Interviewer: The starting design is an antibody Fv against the UPF0180 protein BLi01634/BL05144 from Bacillus licheniformis.

Target: MSKKIGIEQSLSDVEAALKEKGYEVVTMKTEDDAKGCDCCVVTGLDTDMLGISDTMTGASVIQATGLTADEICQQVEQKLQ

Starting design: VH: QVQLQESGPGLVKPSETLSLTCTVSGFSVSSYNWHWVRQAPGKGLEWLGVILTTGSTFYNTPFTSRLTISVDTSKNQFSLKLSSVTAADTAVYYCARVDDLGFDHWGQGTLVTVSS VL: EIVLTQSPDFQSVTPKEKVTITCRASQSVYSNLHWYQQKPDQSPKLLIKHASELQSGIPSRFSGSGSGTDFTLTINSLEAEDAATYYCQQDFSSPRTFGQGTKLEIK

Structure prediction before any mutation:
Amino acid sequence: MSKKIGIEQSLSDVEAALKEKGYEVVTMKTEDDAKGCDCCVVTGLDTDMLGISDTMTGASVIQATGLTADEICQQVEQKLQ
Amino acid sequence: QVQLQESGPGLVKPSETLSLTCTVSGFSVSSYNWHWVRQAPGKGLEWLGVILTTGSTFYNTPFTSRLTISVDTSKNQFSLKLSSVTAADTAVYYCARVDDLGFDHWGQGTLVTVSS
Amino acid sequence: EIVLTQSPDFQSVTPKEKVTITCRASQSVYSNLHWYQQKPDQSPKLLIKHASELQSGIPSRFSGSGSGTDFTLTINSLEAEDAATYYCQQDFSSPRTFGQGTKLEIK
Repeated sequence: MSKKIGIEQSLSDVEAALKEKGYEVVTMKTEDDAKGCDCCVVTGLDTDMLGISDTMTGASVIQATGLTADEICQQVEQKLQ
Repeated sequence: QVQLQESGPGLVKPSETLSLTCTVSGFSVSSYNWHWVRQAPGKGLEWLGVILTTGSTFYNTPFTSRLTISVDTSKNQFSLKLSSVTAADTAVYYCARVDDLGFDHWGQGTLVTVSS
Repeated sequence: EIVLTQSPDFQSVTPKEKVTITCRASQSVYSNLHWYQQKPDQSPKLLIKHASELQSGIPSRFSGSGSGTDFTLTINSLEAEDAATYYCQQDFSSPRTFGQGTKLEIK
């Protein structure tokens, strides 16, 4: 399962949890960093930098604002099954 | 700025379904995760659940069999249904959102009384 | 589920005094702890987010500190309008949980 997950930089605890589950994790700083990701996890805190949507990436986008780390990981697992 | 407004019946009979709607102004309901929180009279705050932009839900454990949270994008609303209510479900119900960190947007709350 | 225990449950306070309220988590929540103020018949109002970050529009007499399991809300010079119930809340782990509340009254 070599799936690639893009995450916003502020989600470092989620990064560790996803890597433990065998995902490749890319910290997204620009829109180009989202290209090639199977799933993107965003908060929208930097909307000018990360105007990421399902139509732009061709992948699922998870809005993680206010979610717990375990909820975010569960959403990623569901989207990539 | 965002405004959240709860609406629904203030009185519900035992064993029936409590149904509330939160009307969202200033933002698209489909772009954010939305929460319900309640407070029994004279008691503390209890988180009920969240509906995600994906349509997935997470419910607090005691409510997993009775609670449904849903979104109506055409009305820019999200809703709560709580089945099989008892007097223990009497509370003020709040809709809420997290912008950044913590619940920074709350509705004004609506009291629902469960009584014969 | 993570239990948050506040101390004290109730405190009668004199204006202009420094007030501290504590919140202890049953396991580490790192810094994923927030503080709310609630006045009678009003919605909760976010005061402190992420343990120590002051919410926009909140007076600077409010501050928060701590990480892990032990957290403190401080009101440096109590004003009469600060009479309210205060709650801590964690969102590190689902379900979100709140402390039982601390009620402050003016002497």

How does it sit?

Designer: Mostly along target residues 63 to 75, numbering each chain sequentially rather than by an antibody scheme. The second heavy-chain loop lies against the target helix bearing Glu71, Gln74 and Gln75, while the third light-chain loop reaches target Gly66, Asp70 and Glu71. All structures and outcomes here are computed predictions, not laboratory measurements.

Interviewer: The first trial is heavy-chain Asp99→Arg. What happens?

Designer: The aspartate only grazes target Leu45 and Thr65. The variant ranks about level with the start, which remains the incumbent, our best design so far. Arginine just brushes target Thr65, so charge seems to matter little here.

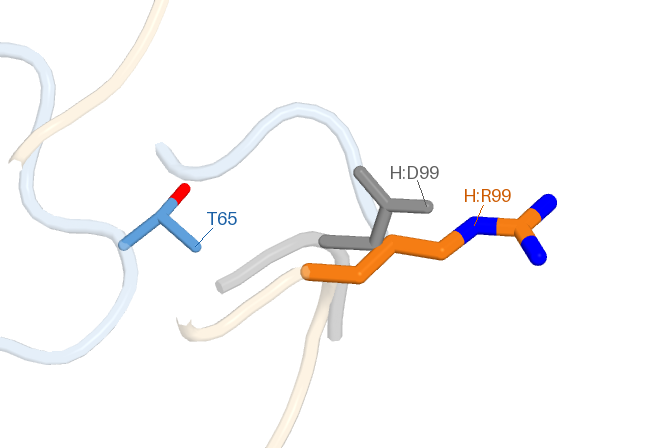
Heavy-chain Asp99→Arg, with the old side chain gray, the new one orange and target Thr65 blue. Throughout, dashed lines are the polar contacts of just the one model drawn; the discussion ignores those that don't recur across predictions.

Interviewer: What about heavy-chain Phe58→Ser with light-chain Ser93→Lys?

Designer: The phenylalanine rests against target Glu71, Gln74 and Gln75; the light-chain serine skims target Thr68 and Asp70. The ranking hardly moves. Heavy-chain Ser58 nearly loses touch with the helix, while the lysine meets target Asp70, so a gain may offset a loss.

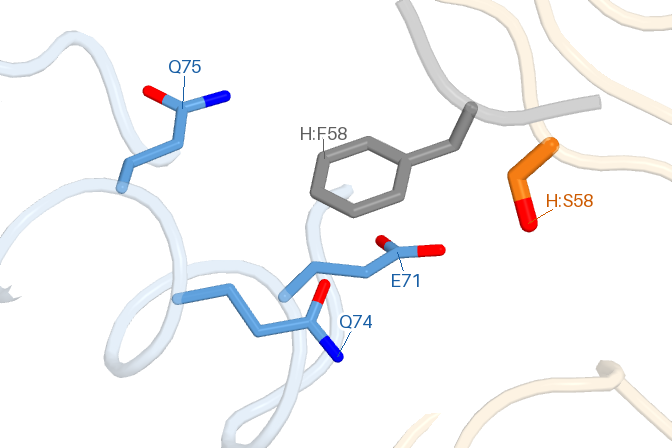
Heavy-chain Phe58→Ser beside target Glu71, Gln74 and Gln75.

Interviewer: And heavy-chain Phe58→Asn with light-chain Ser93→Leu, replacing those same residues?

Designer: Another tie, so the incumbent stays. Asparagine hydrogen-bonds to target Glu71 and leucine leans on target Asp70, but light-chain Ser94 loses its hold on that glutamate. These shifts may cancel.

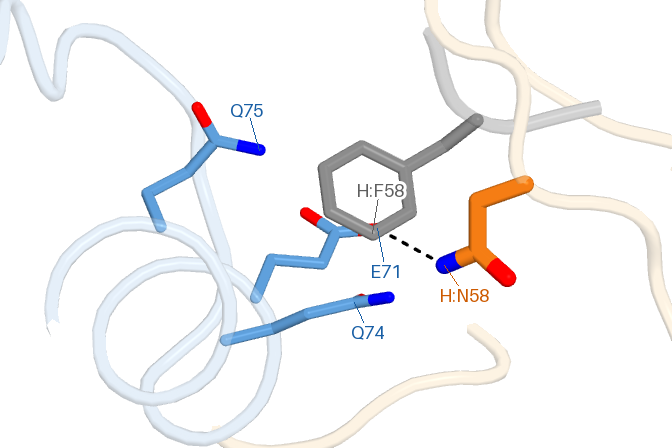
Heavy-chain Phe58→Asn with target Glu71, Gln74 and Gln75.

Interviewer: How do heavy-chain Asn33→Met and Asp99→Pro fare?

Designer: The asparagine, in the first heavy-chain loop, hydrogen-bonds to the backbone of target Gln63 and Thr65; the aspartate is peripheral. This pair ranks lower. Methionine contacts target Gly66 and Leu67 without those bonds, and proline scarcely reaches target Thr65. Either the lost bonds or a stiffened loop could be responsible.

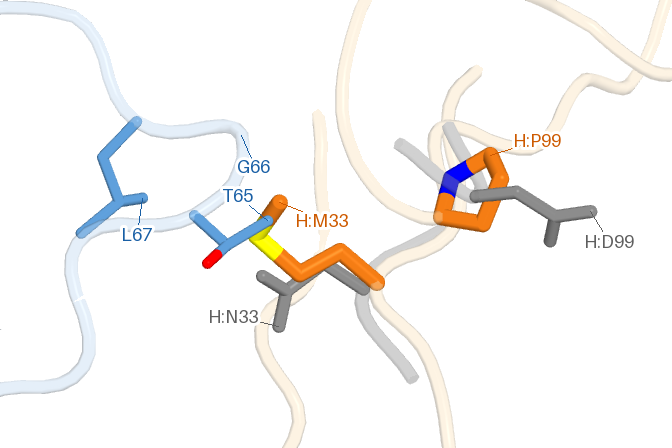
Heavy-chain Asn33→Met and Asp99→Pro near target Thr65, Gly66 and Leu67, with the old binder overlaid on the new pose.

Interviewer: What of heavy-chain Phe58→Tyr and Val98→Thr?

Designer: The phenylalanine lies on the target helix, and the valine, in the third heavy-chain loop, covers target Gly66. The result is roughly even, and neither is kept. Tyrosine adds hydrogen bonds to target Gln74, Gln75 and the Glu71 backbone, while threonine maintains the glycine contact. Heavy-chain Asp100 loses target Leu45, perhaps offsetting the gains.

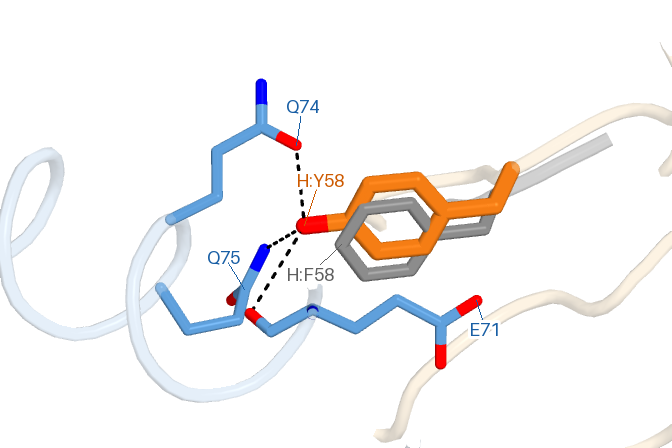
Heavy-chain Phe58→Tyr alongside target Glu71, Gln74 and Gln75.

Interviewer: Suppose heavy-chain Val98→Thr comes with heavy-chain Asp99→Gln?

Designer: The old residues sit by target Gly66 and, loosely, Leu45 and Thr65. The design ranks lower. Its placement on the target is uncertain, so contacts cannot explain why.

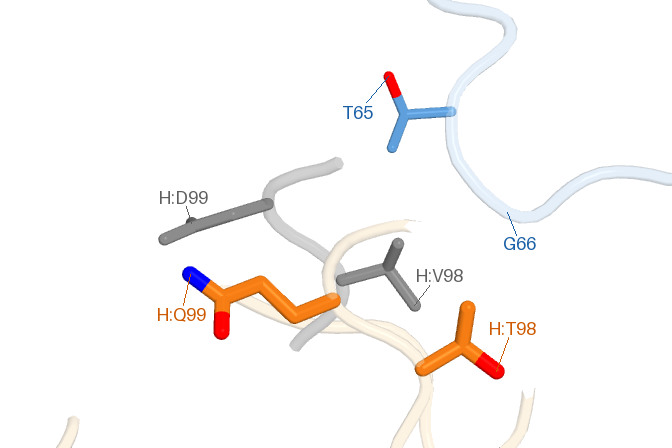
Heavy-chain Val98→Thr and Asp99→Gln with target Thr65 and Gly66.

Interviewer: And heavy-chain Val98→Leu with light-chain Ser94→Arg?

Designer: The valine touches target Gly66; the serine hydrogen-bonds to target Glu71 and, through its own backbone, target Asp70. This ranks far lower, with no reliable binding arrangement predicted. Both replacements are larger, so crowding is plausible, but neither can be singled out.

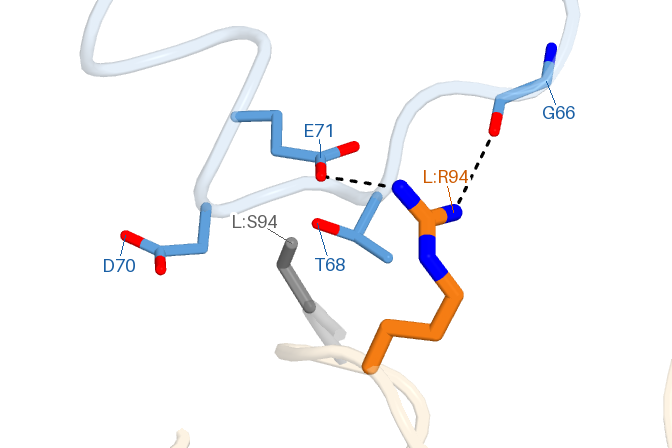
Light-chain Ser94→Arg with target Gly66, Thr68, Asp70 and Glu71.

Interviewer: What does light-chain Phe92→Trp do?

Designer: The phenylalanine makes only glancing contact with target Thr68, Ala69 and Asp70. The edit ranks higher, giving a new incumbent. Tryptophan settles against target Asp13, Val14 and Ala69, with a backbone-to-backbone hydrogen bond to that alanine. Its larger ring probably helps span these two helical stretches.

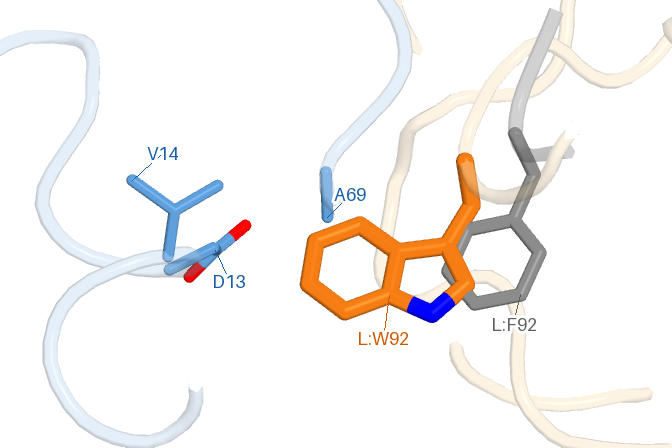
Light-chain Phe92→Trp beside target Asp13, Val14 and Ala69.

Interviewer: Then heavy-chain Asp100→Glu with light-chain Trp92→Phe?

Designer: The aspartate touches target Leu45, and the tryptophan holds the patch just described. The pair ranks about the same, so tryptophan stays. Glutamate keeps the leucine contact. Phenylalanine misses target Val14 but retains the rest, including the backbone bond, and light-chain Asn32 gains a hydrogen bond to target Asp13. That may compensate, suggesting tryptophan is not indispensable.

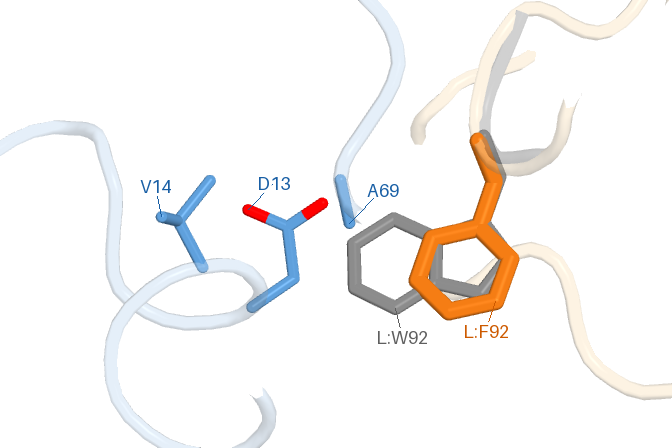
Light-chain Trp92→Phe with target Asp13, Val14 and Ala69.

Interviewer: How about heavy-chain Phe58→Tyr with light-chain Asn32→Arg?

Designer: In the incumbent, the phenylalanine contacts target Glu71 and Gln74, and the asparagine, in the first light-chain loop, hardly reaches target Asp13. Together the edits rank higher, and both carry forward. Tyrosine again hydrogen-bonds along the helix. Arginine forms a salt bridge with target Asp13 and a hydrogen bond to the target Leu67 backbone. Its reach and positive charge seem well suited there, though this trial cannot divide the credit.

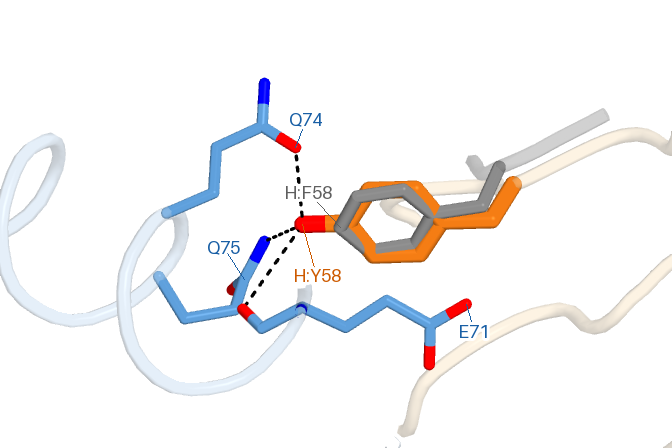
Heavy-chain Phe58→Tyr near target Glu71, Gln74 and Gln75.

Interviewer: What happens with light-chain Arg96→Tyr?

Designer: This arginine pairs with the charge of target Glu71 and hydrogen-bonds to the target Gly66 backbone. Replacing it ranks far lower, and the binder can no longer be placed confidently. Neutral tyrosine cannot supply the salt bridge, so an anchor has probably gone.

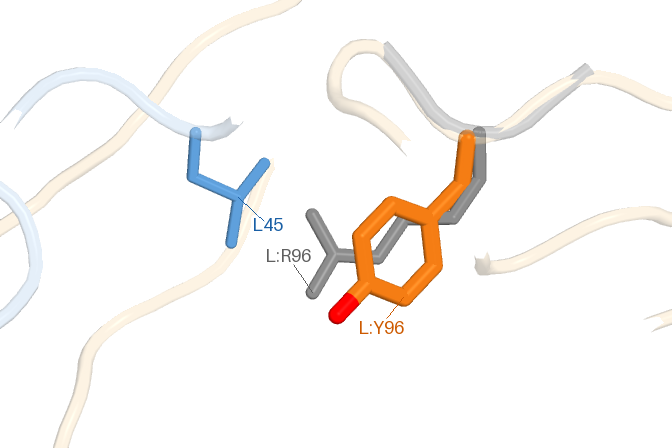
Light-chain Arg96→Tyr with target Leu45, the old binder superimposed on the new pose.

Interviewer: And heavy-chain Val98→Ile with light-chain Ser94→Thr?

Designer: The valine still covers target Gly66, and the serine bonds to target Asp70 and Glu71. This ranks slightly higher and becomes the incumbent. Those contacts persist, threonine adds a hydrogen bond to target Thr68, and light-chain Ser93 gains one to target Asp70. Modest extra bulk may improve the fit, through either edit or both.

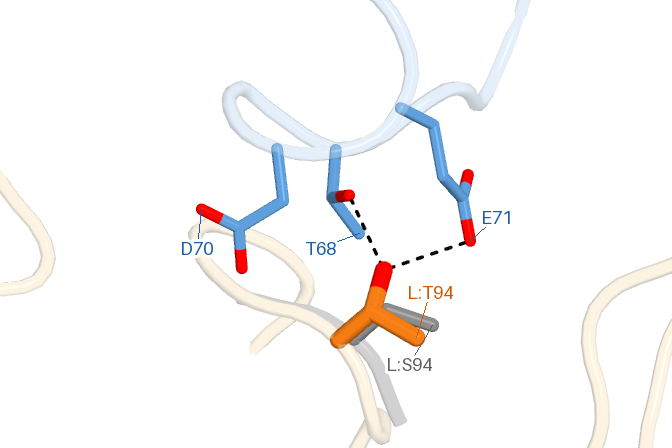
Light-chain Ser94→Thr beside target Thr68, Asp70 and Glu71.

Interviewer: What about heavy-chain Ser56→Thr?

Designer: The serine by now only skims target Gln75 and Gln78. The ranking is essentially unchanged, and serine stays. Threonine is just as loosely engaged, which may explain the tie despite some contacts slipping elsewhere.

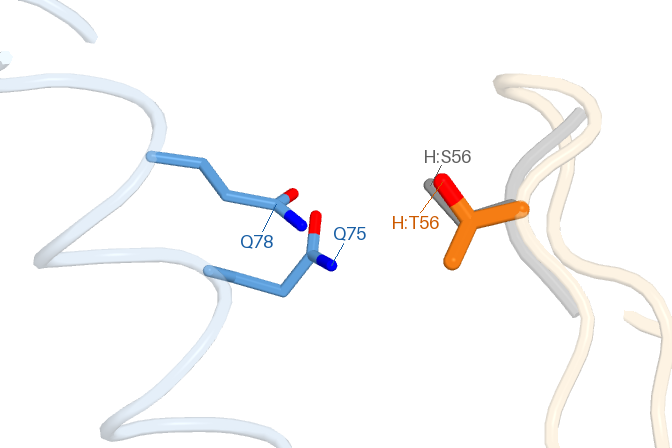
Heavy-chain Ser56→Thr near target Gln75 and Gln78.

Interviewer: How does heavy-chain Tyr58→Ile fare with light-chain Arg32→Gly?

Designer: The tyrosine engages target Glu71, Gln74 and Gln75, and the arginine holds target Asp13 and Leu67. The variant ranks far lower. Isoleucine keeps only the glutamate contact, and glycine makes no lasting contact. Losing polar bonds at both sites probably contributes, in unknown shares.

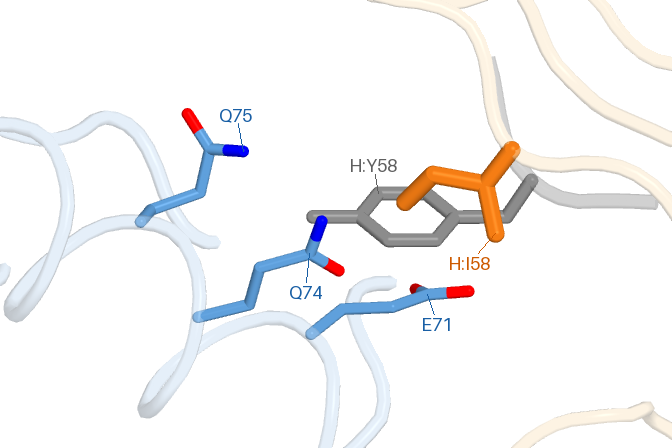
Heavy-chain Tyr58→Ile with target Glu71, Gln74 and Gln75.

Interviewer: And heavy-chain Tyr58→Lys alone?

Designer: Starting from those same tyrosine contacts, it ranks far lower. Lysine retains only a hydrogen bond to target Gln74. A flexible chain apparently cannot replace the ring and hydroxyl in this incumbent, even with an acidic target residue nearby.

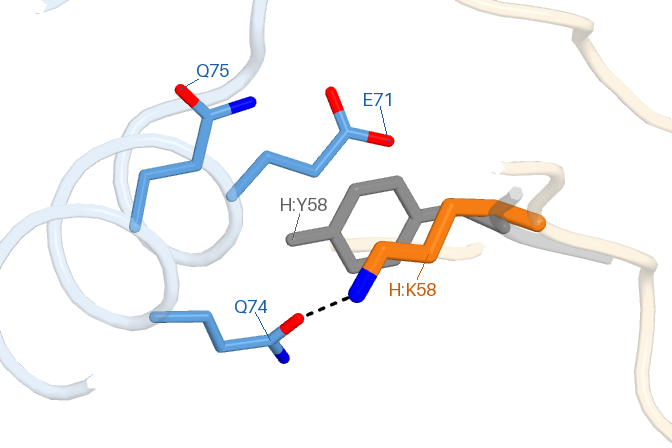
Heavy-chain Tyr58→Lys beside target Glu71, Gln74 and Gln75.

Interviewer: What of heavy-chain Tyr58→Asn with light-chain Ser93→His?

Designer: The tyrosine lies along the helix, and the serine hydrogen-bonds to target Asp70. This pair ranks lower. Histidine preserves that bond, while asparagine bonds only to target Glu71. Losing the glutamine contacts is the likelier cause, though it is not isolated. Asparagine's earlier tie is against phenylalanine, which has no hydroxyl bonds to lose.

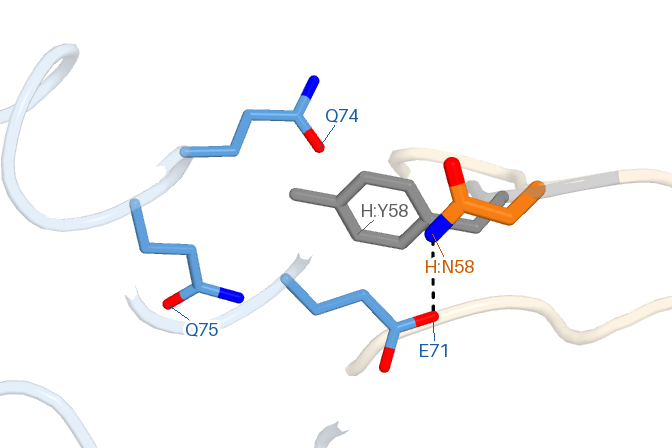
Heavy-chain Tyr58→Asn near target Glu71, Gln74 and Gln75.

Interviewer: What does heavy-chain Leu52→Tyr do?

Designer: The leucine, in the second heavy-chain loop, nestles against target Leu67 and Gln75. The edit ranks lower. The new tyrosine touches target Leu67 and hydrogen-bonds to target Glu71, but heavy-chain Tyr58 loses its close fit against the helix. The added ring may crowd its neighbor.

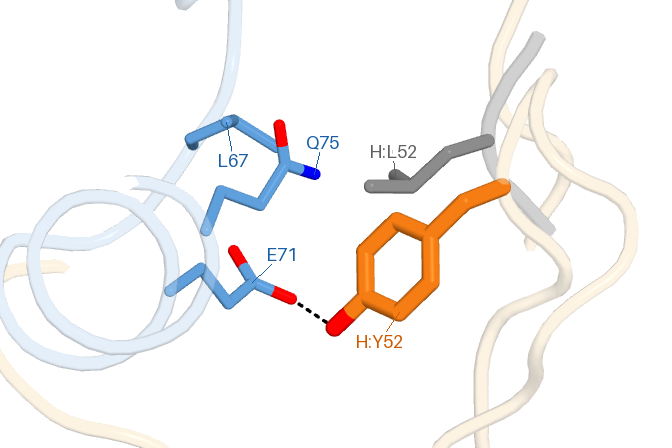
Heavy-chain Leu52→Tyr with target Leu67, Glu71 and Gln75.

Interviewer: Which design is best overall?

Designer: The incumbent carrying heavy-chain Phe58→Tyr and Val98→Ile, plus light-chain Asn32→Arg, Phe92→Trp and Ser94→Thr. It ranks far higher than the start, and its interface is confidently predicted.

Final design: VH: QVQLQESGPGLVKPSETLSLTCTVSGFSVSSYNWHWVRQAPGKGLEWLGVILTTGSTYYNTPFTSRLTISVDTSKNQFSLKLSSVTAADTAVYYCARIDDLGFDHWGQGTLVTVSS VL: EIVLTQSPDFQSVTPKEKVTITCRASQSVYSRLHWYQQKPDQSPKLLIKHASELQSGIPSRFSGSGSGTDFTLTINSLEAEDAATYYCQQDWSTPRTFGQGTKLEIK

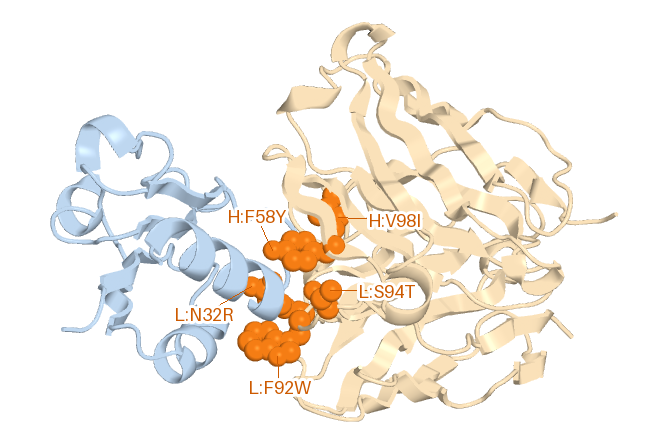
The whole final complex, with the target pale blue, the binder pale orange and side chains that differ from the start as orange spheres.

Interviewer: So what does this target want from a binder?

Designer: The predictions favor arginines that pair with its acidic residues while bonding to its loop backbone: light-chain Arg96 at target Glu71 and Gly66, and probably light-chain Arg32 at target Asp13 and Leu67. They also favor aromatic rings against its helices, with heavy-chain Tyr58 bonding to target Gln74 and Gln75, and light-chain Trp92 spanning target Asp13, Val14 and Ala69.

Between these, modest side chains appear to fit: polar ones at heavy-chain Asn33 and light-chain Thr94, aliphatic ones at heavy-chain Leu52 and Ile98. Heavy-chain position 56 and light-chain position 93 seem more tolerant.

The predictions argue against tyrosine at light-chain 96 or heavy-chain 52, and against giving up heavy-chain Tyr58. Less certainly, since the edits come in pairs, they disfavor arginine at light-chain 94, glycine at light-chain 32 and methionine at heavy-chain 33.